# Substitutions in a minibinder against an Hpt domain-containing protein

The target was an Hpt domain-containing protein from unclassified Synechococcaceae.

Target sequence: MNGFLESDLFSALPPIPPPSLINWERLRHIAGVDPDFPRVLVQAFVDNGLEQLALLHQALQDQDLSQLAVLAHGLRGSGGNVGSEAFEGLAQRLEGLVHPLVHPLVHPERTEPAPIALEGIPAIQEALIAQAGSLVDEMEAMLHSIEQELRSTDD

Starting binder: SKEEELEILKKLIRIFLSFFFPEGSPFSEKREKRAEKFLKELKSRFKKKNIDFEKVFNEVFNQ

Folding the sequences together gives this model.
Amino acid sequence: MNGFLESDLFSALPPIPPPSLINWERLRHIAGVDPDFPRVLVQAFVDNGLEQLALLHQALQDQDLSQLAVLAHGLRGSGGNVGSEAFEGLAQRLEGLVHPLVHPLVHPERTEPAPIALEGIPAIQEALIAQAGSLVDEMEAMLHSIEQELRSTDD
Amino acid sequence: SKEEELEILKKLIRIFLSFFFPEGSPFSEKREKRAEKFLKELKSRFKKKNIDFEKVFNEVFNQ
């Protein structure tokens, strides 16, 4: 072989810019009290979101499904409020992933019989916890991307 | 118009509450300091708009 690395070939491709993670036009209509305020709002979203994601990491370590559900619900609302449908979607997927595991414990008077309690099968719960962890990691990476987008916007 | 500015303020207060007072989060001194700074900035941007900021805030907060 001629000795170059395959990564050199990939570096020759032009970068494809990612789509915007923040709907800036919508945000200016909602938060456009002056030209700078949309940027202040997005920075506050990132800062508070990173704090909430640290709490989610702790909840994952503790396997605290109720806390995961509560935190995911709040992040879904925050993402929607800042105009990030992509972040909102990740939070919604996380909330939906853990919701069935929490609800069978809090609804004992179901009118229909539940076929199988999924939280009682260790392999299934382990897989769901791993999926939740992957979603939290994806959300964290997205907040960093949003912060980079914030620094590149000059409008 | 004053009605449009009032609705903008209400939306911004709801967003503020969702960012800084999320359900299930324990006390955070760092977050509270950021909340105080953000709220002061929000209030100052509506100071010249002849809106009773505290009254609107309390209306949204008590919903």

All structures and binding outcomes here were computed, and none was measured.

## Variant 1

The starting binder received F19Q, P22S and E23L. Its Phe19, in helix 1, had nestled among target Leu41, Ala44, Phe45, Ser78 and Val82, while its loop residues Pro22 and Glu23 touched target Gln52 and Val70, respectively. The substitutions greatly hurt predicted binding. No reliable complex emerged, perhaps because polar glutamine suited the largely hydrophobic pocket poorly.

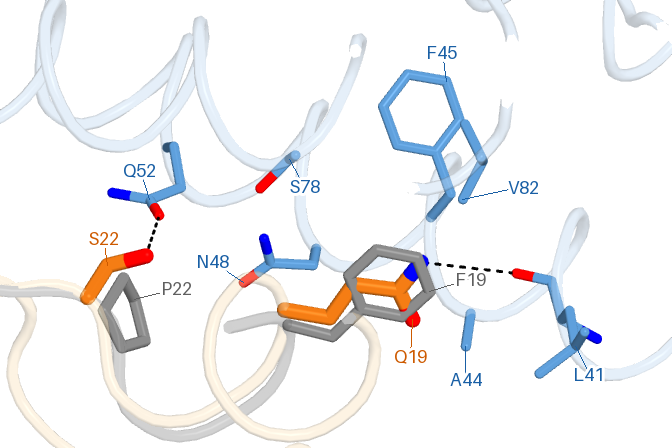
F19Q and P22S near target Phe45 and Gln52, with old side chains gray, new ones orange and target residues blue. These views use one predicted model apiece and draw its polar contacts as dashes; only those that persist from model to model count as bonds in the text.

## Variant 2

L12I and R34N accompanied F19A. Binder Leu12 had contacted target Ala31, Phe37 and Leu41, and Arg34, in helix 2, had bonded to target Asn48 and Glu51. This variant was predicted to attach far less firmly. Its placement was uncertain; alanine probably left Phe19's pocket underfilled.

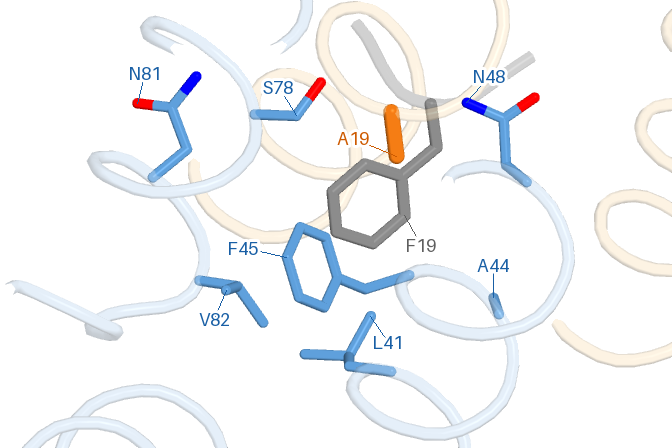
F19A among target Leu41, Phe45 and Val82.

## Variant 3

L12F came with I15V and S25E. Binder Ile15 had rested against target Asn81, and Ser25 had hydrogen-bonded to target Gln52. The combination sharply weakened modelled binding. Without a dependable structure, crowding by the larger Phe12 remained only a possibility.

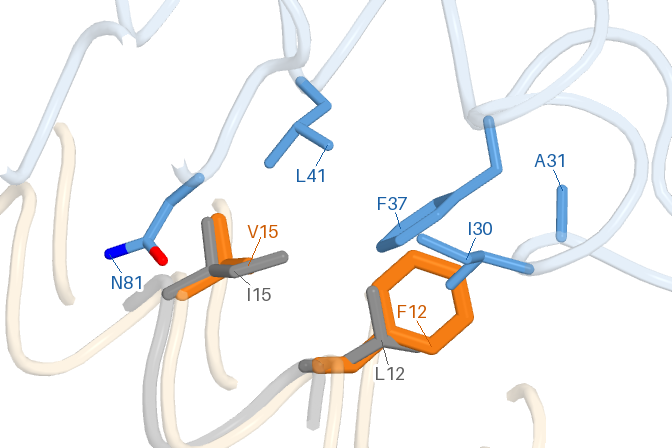
L12F and I15V near target Phe37 and Asn81.

## Variant 4

F19Y and F20H altered the pocket residue and its neighbour, which had touched target Ala44 and Asn48. In the model, the binder appeared much worse at binding. It found no convincing position, possibly because burying tyrosine's hydroxyl was costly.

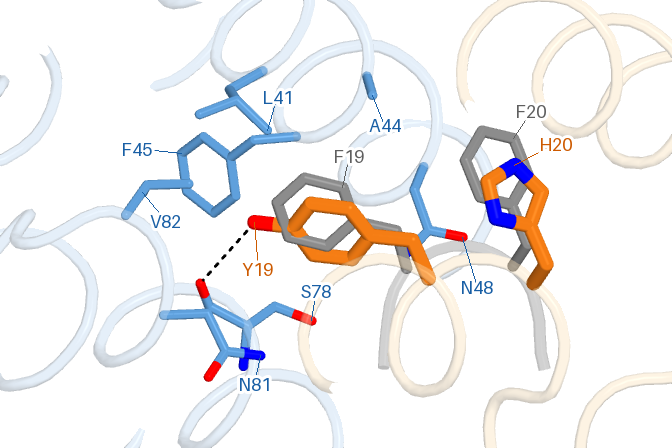
F19Y and F20H near target Ala44 and Asn48.

## Variant 5

F19Y was next combined with F20L and E41D; binder Glu41 had only grazed target Phe37 and Val40. Predicted affinity fell steeply. Keeping position 20 hydrophobic did not restore a credible complex.

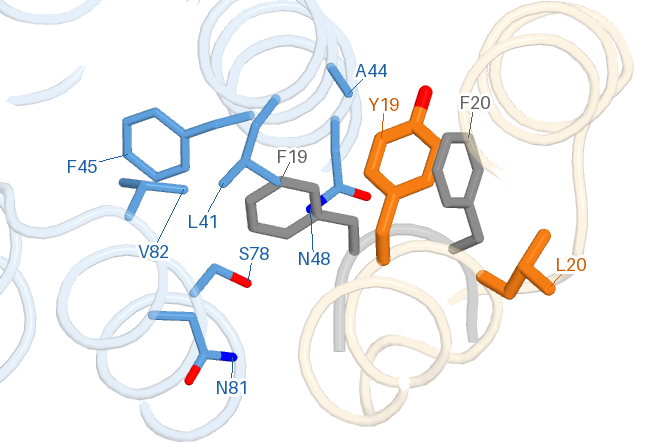
F19Y and F20L near target Ala44 and Phe45.

## Variant 6

F20V and R45K joined F19Y. Binder Arg45 had contacted target Val33 and Phe37 and formed a salt bridge with Asp34. The set greatly lowered computed affinity, again leaving placement unresolved. Tyr19 was the common suspect, although it was never tested with Phe20 intact.

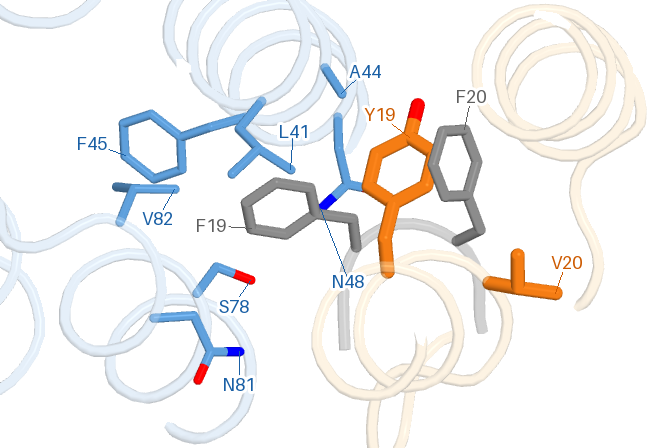
F19Y and F20V near target Phe45 and Asn48.

## Variant 7

R14M replaced a binder arginine that brushed target Asn81, while P22D and S25R replaced loop residues contacting target Gln52. Together they badly hurt predicted binding. Arg25 bonded to target Asn48 and Glu51, but binder Ser18, Phe19 and Phe20 lost contacts, suggesting that the loop's gains came at the expense of helix 1.

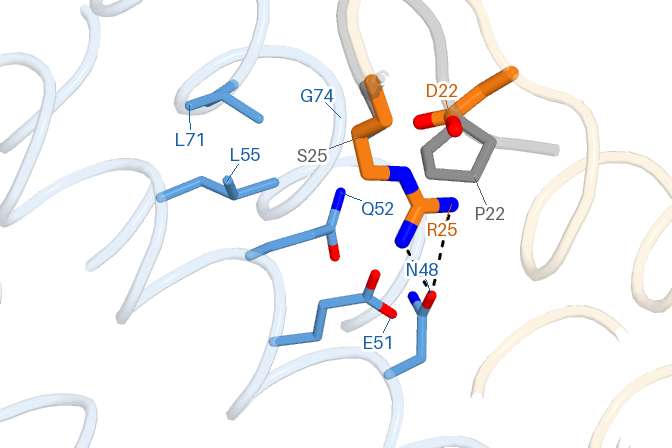
S25R and P22D near target Asn48, Glu51 and Gln52.

## Variant 8

I8K and K10M changed helix 1, where Ile8 had skimmed target Ile30 and Lys10 had no lasting partner. The binder was expected to attach less firmly. Lys8 hydrogen-bonded to the backbone of target His29, yet binder Leu12, Phe19 and Phe20 lost hydrophobic contacts, which may have mattered more. Neither substitution could be blamed alone.

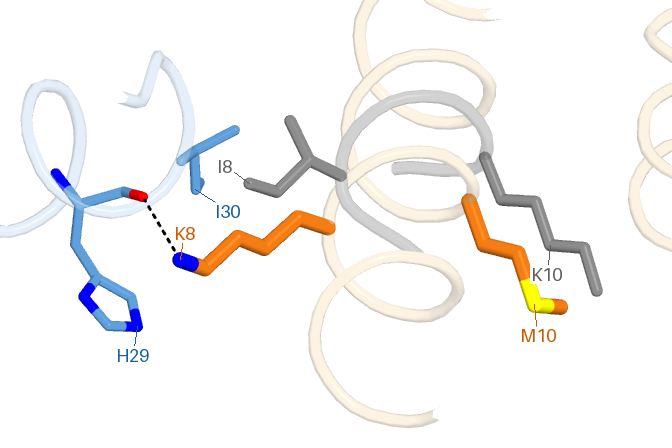
I8K and K10M with target His29 and Ile30.

## Variant 9

P22V and R34L replaced the proline beside target Gln52 and the arginine bonded to target Asn48 and Glu51. The pair greatly weakened predicted binding. Leu34 lay against target Asp47 but could not reproduce arginine's polar bonds, a likely cost on this acidic surface.

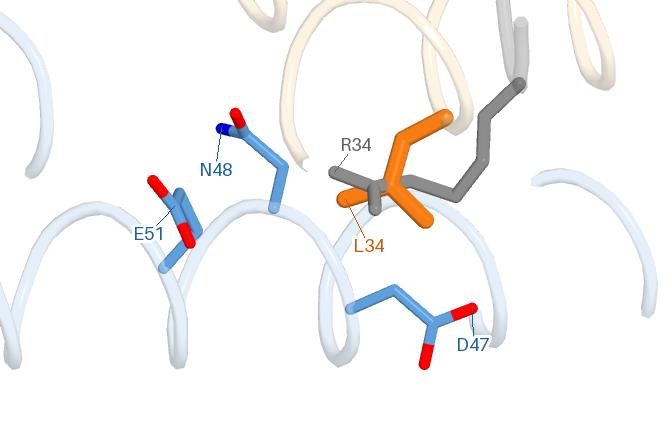
R34L near target Asp47, Asn48 and Glu51.

## Variant 10

P22G, E41K and K48E were introduced together. Binder Pro22 had touched target Gln52, Glu41 had grazed target Phe37 and Val40, and Lys48 had no consistent contact. In the model, the binder appeared better at binding, and this variant replaced the starting design as the current lead.

Lys41 formed a salt bridge with target Asp34 and lay along Phe37 and Val40. Binder Glu48 hydrogen-bonded to the backbone of target Val33, while Gly22 disengaged. The whole binder shifted, giving up Ser18's hydrogen bonds. Charge complementarity at position 41 plausibly contributed, but was not isolated.

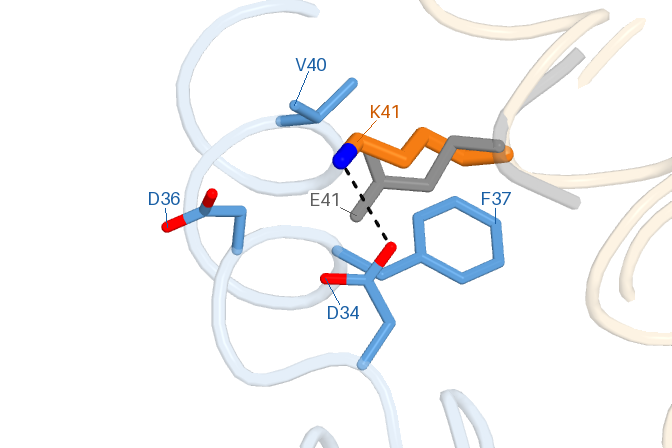
E41K near target Asp34 and Phe37, with the old binder superimposed on the new pose.

## Variant 11

E23P and S25A replaced loop residues that now only skirted target Gln52. Predicted affinity held roughly steady, and the current lead was retained. Pro23 touched target Val70 and made a backbone hydrogen bond to Gln52, apparently for little net benefit.

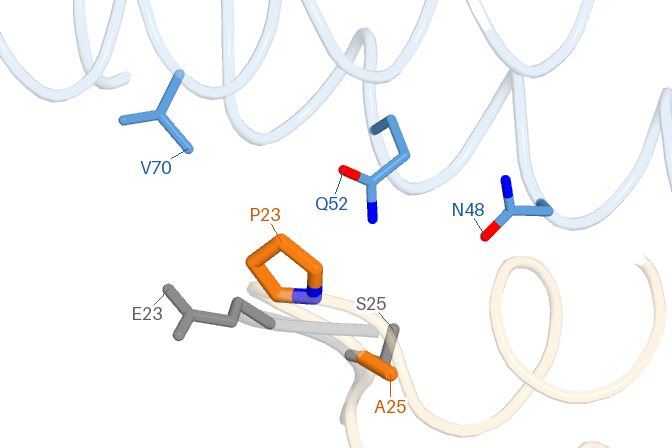
E23P and S25A near target Gln52 and Val70.

## Variant 12

R34H and F38A altered helix 2. Arg34 had paired with target Asp47 and Glu51, and Phe38 had covered target Phe37, Val40, Leu41 and Ala44. The substitutions greatly lowered predicted affinity. His34 hydrogen-bonded to target Asp47 without forming salt bridges, and Ala38 scarcely reached the target. Both charge pairing and hydrophobic burial probably suffered.

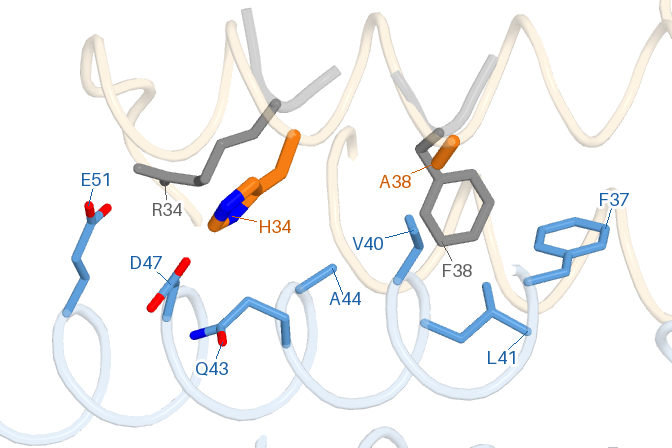
R34H and F38A near target Phe37, Asp47 and Glu51.

## Variant 13

E23Q and K37M changed binder residues lightly touching target Gln52 and Val40, respectively, and K41A replaced the partner of target Asp34. The set severely hurt modelled binding. Ala41 retained only target Phe37, and binder Arg34 lost its bridge to Glu51, so weaker electrostatic attraction was a likely cause.

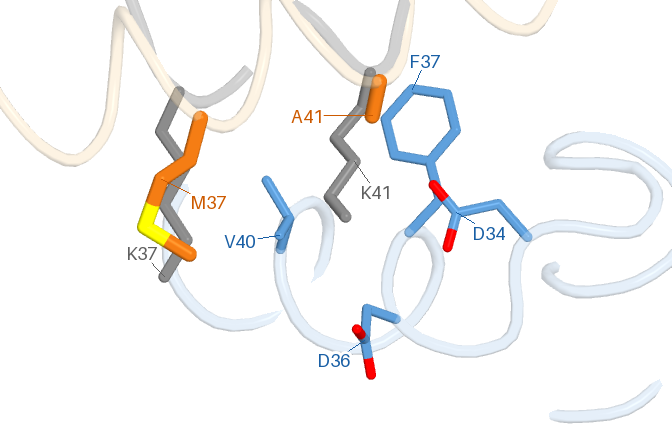
K41A and K37M near target Asp34 and Val40.

## Variant 14

F19M, F20Y and P26A were combined. Binder Phe19 had occupied its pocket, Phe20 had touched target Ala44, and Pro26 had brushed target Glu51. The variant was predicted to attach less firmly. Tyr20 and Ala26 kept those contacts, but Met19 missed target Ser78 and Val82, suggesting that a flexible chain filled the pocket less well than a ring.

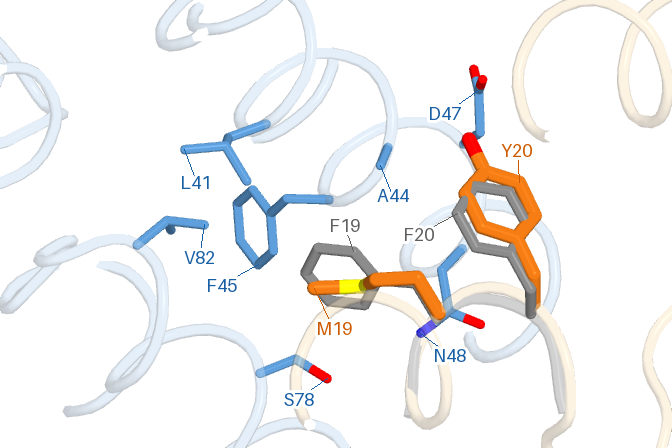
F19M and F20Y near target Ala44, Ser78 and Val82.

## Variant 15

K41W and R45I replaced the lysine paired with target Asp34 and the arginine now hydrogen-bonded to the backbone of target Ile30 and Ala31. They drastically weakened computed binding. No trustworthy complex resulted, perhaps because these hydrophobic side chains could not supply the same polar bonds.

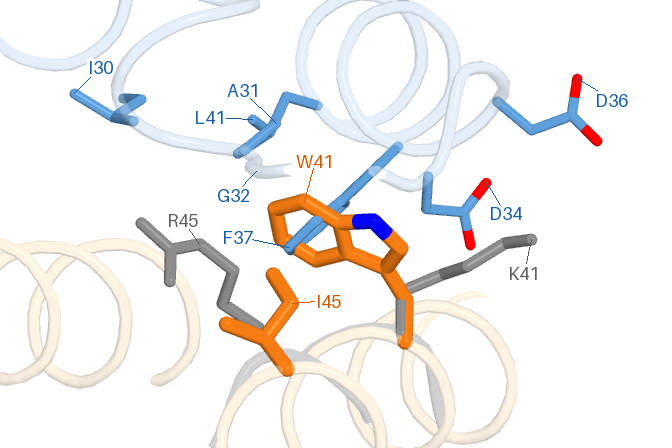
K41W and R45I near target Ala31 and Asp34, with the variant superimposed on the earlier pose.

## Variant 16

I8K was paired with F38I. Binder Ile8 had contacted target His29 and Ile30, and Phe38 had covered the patch around target Leu41. In the model, the binder appeared better at binding, and this variant became the current lead.

Lys8 kept the same partners, while Ile38 retained only target Leu41. Binder Lys11, Leu12 and Ser18 gained contacts, although others disappeared. A smaller hydrophobic residue may have let helix 1 settle differently, but I8K's earlier trial involved another background, so F38I could not take sole credit.

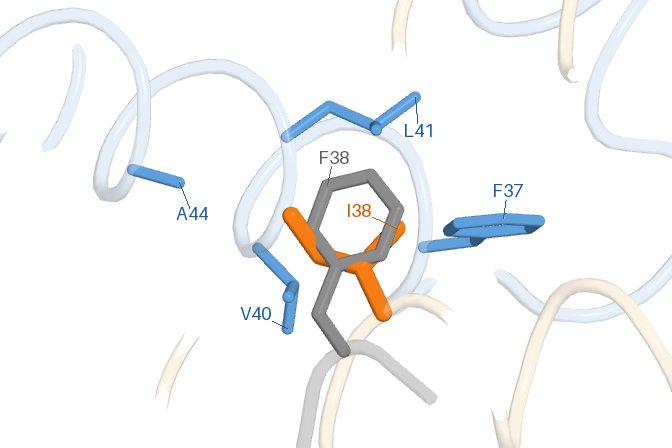
F38I near target Phe37, Val40 and Leu41.

## Variant 17

E23I, K37E and R45K followed. Binder Glu23 had grazed target Val70, Lys37 had touched target Val40, and Arg45 had bonded to the target backbone. Predicted affinity fell sharply. Lys45 kept the hydrogen bond to target Ala31 but not Ile30, and binder Arg34 lost its bonds to Asn48 and Glu51. Lysine probably could not match arginine's forked group, and the acidic surface may have repelled Glu37.

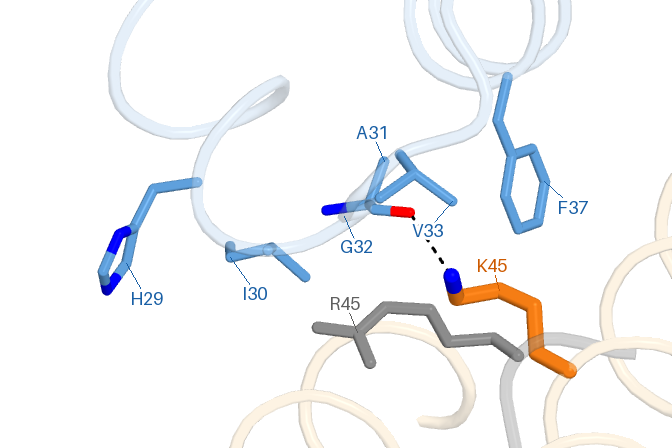
R45K near target Ile30 and Ala31.

## Variant 18

S18Y and R34H replaced the serine against target Ser78 and Asn81 and the arginine bonded to target Asp47, Asn48 and Glu51. They lowered expected affinity. Tyr18 lay against target Gly77 and Asn81, and His34 hydrogen-bonded to target Asp47. Binder positions 31 and 34 both lost salt bridges, suggesting that mostly neutral histidine served this patch poorly.

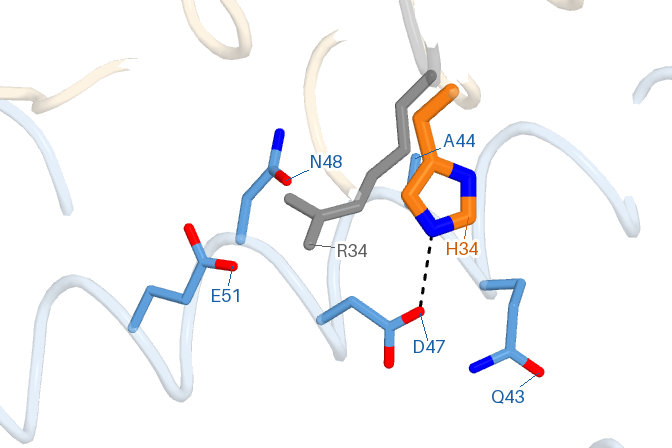
R34H near target Asp47, Asn48 and Glu51.

## What the predictions favored

The best design was variant 16, carrying I8K, P22G, F38I, E41K and K48E. Its predicted binding was far better than that of the starting binder.

Final sequence: SKEEELEKLKKLIRIFLSFFFGEGSPFSEKREKRAEKILKKLKSRFKEKNIDFEKVFNEVFNQ

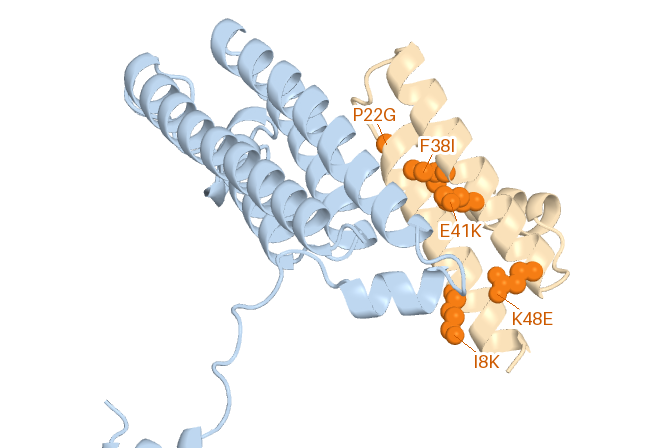
The final complex, with the target pale blue, the binder pale orange and the substituted side chains as orange spheres.

In binder helix 1, the predictions favored Phe19 in the target pocket around Leu41, Phe45 and Val82, supported by hydrophobic Leu12 and Ile15. In helix 2, they favored long, positive side chains: Arg31 and Arg34 at the target's Asp47 and Glu51 patch, Lys41 at target Asp34 and Asp36, and Arg45 at the backbone of target Ile30 and Ala31. Position 38 accepted isoleucine or phenylalanine against target Leu41.

They disfavored variants that replaced Phe19, Arg34, Lys41 or Arg45, shrank position 38 to alanine, or gained loop contacts while loosening helix 1. Because every variant combined substitutions, these preferences for individual positions remained inferences.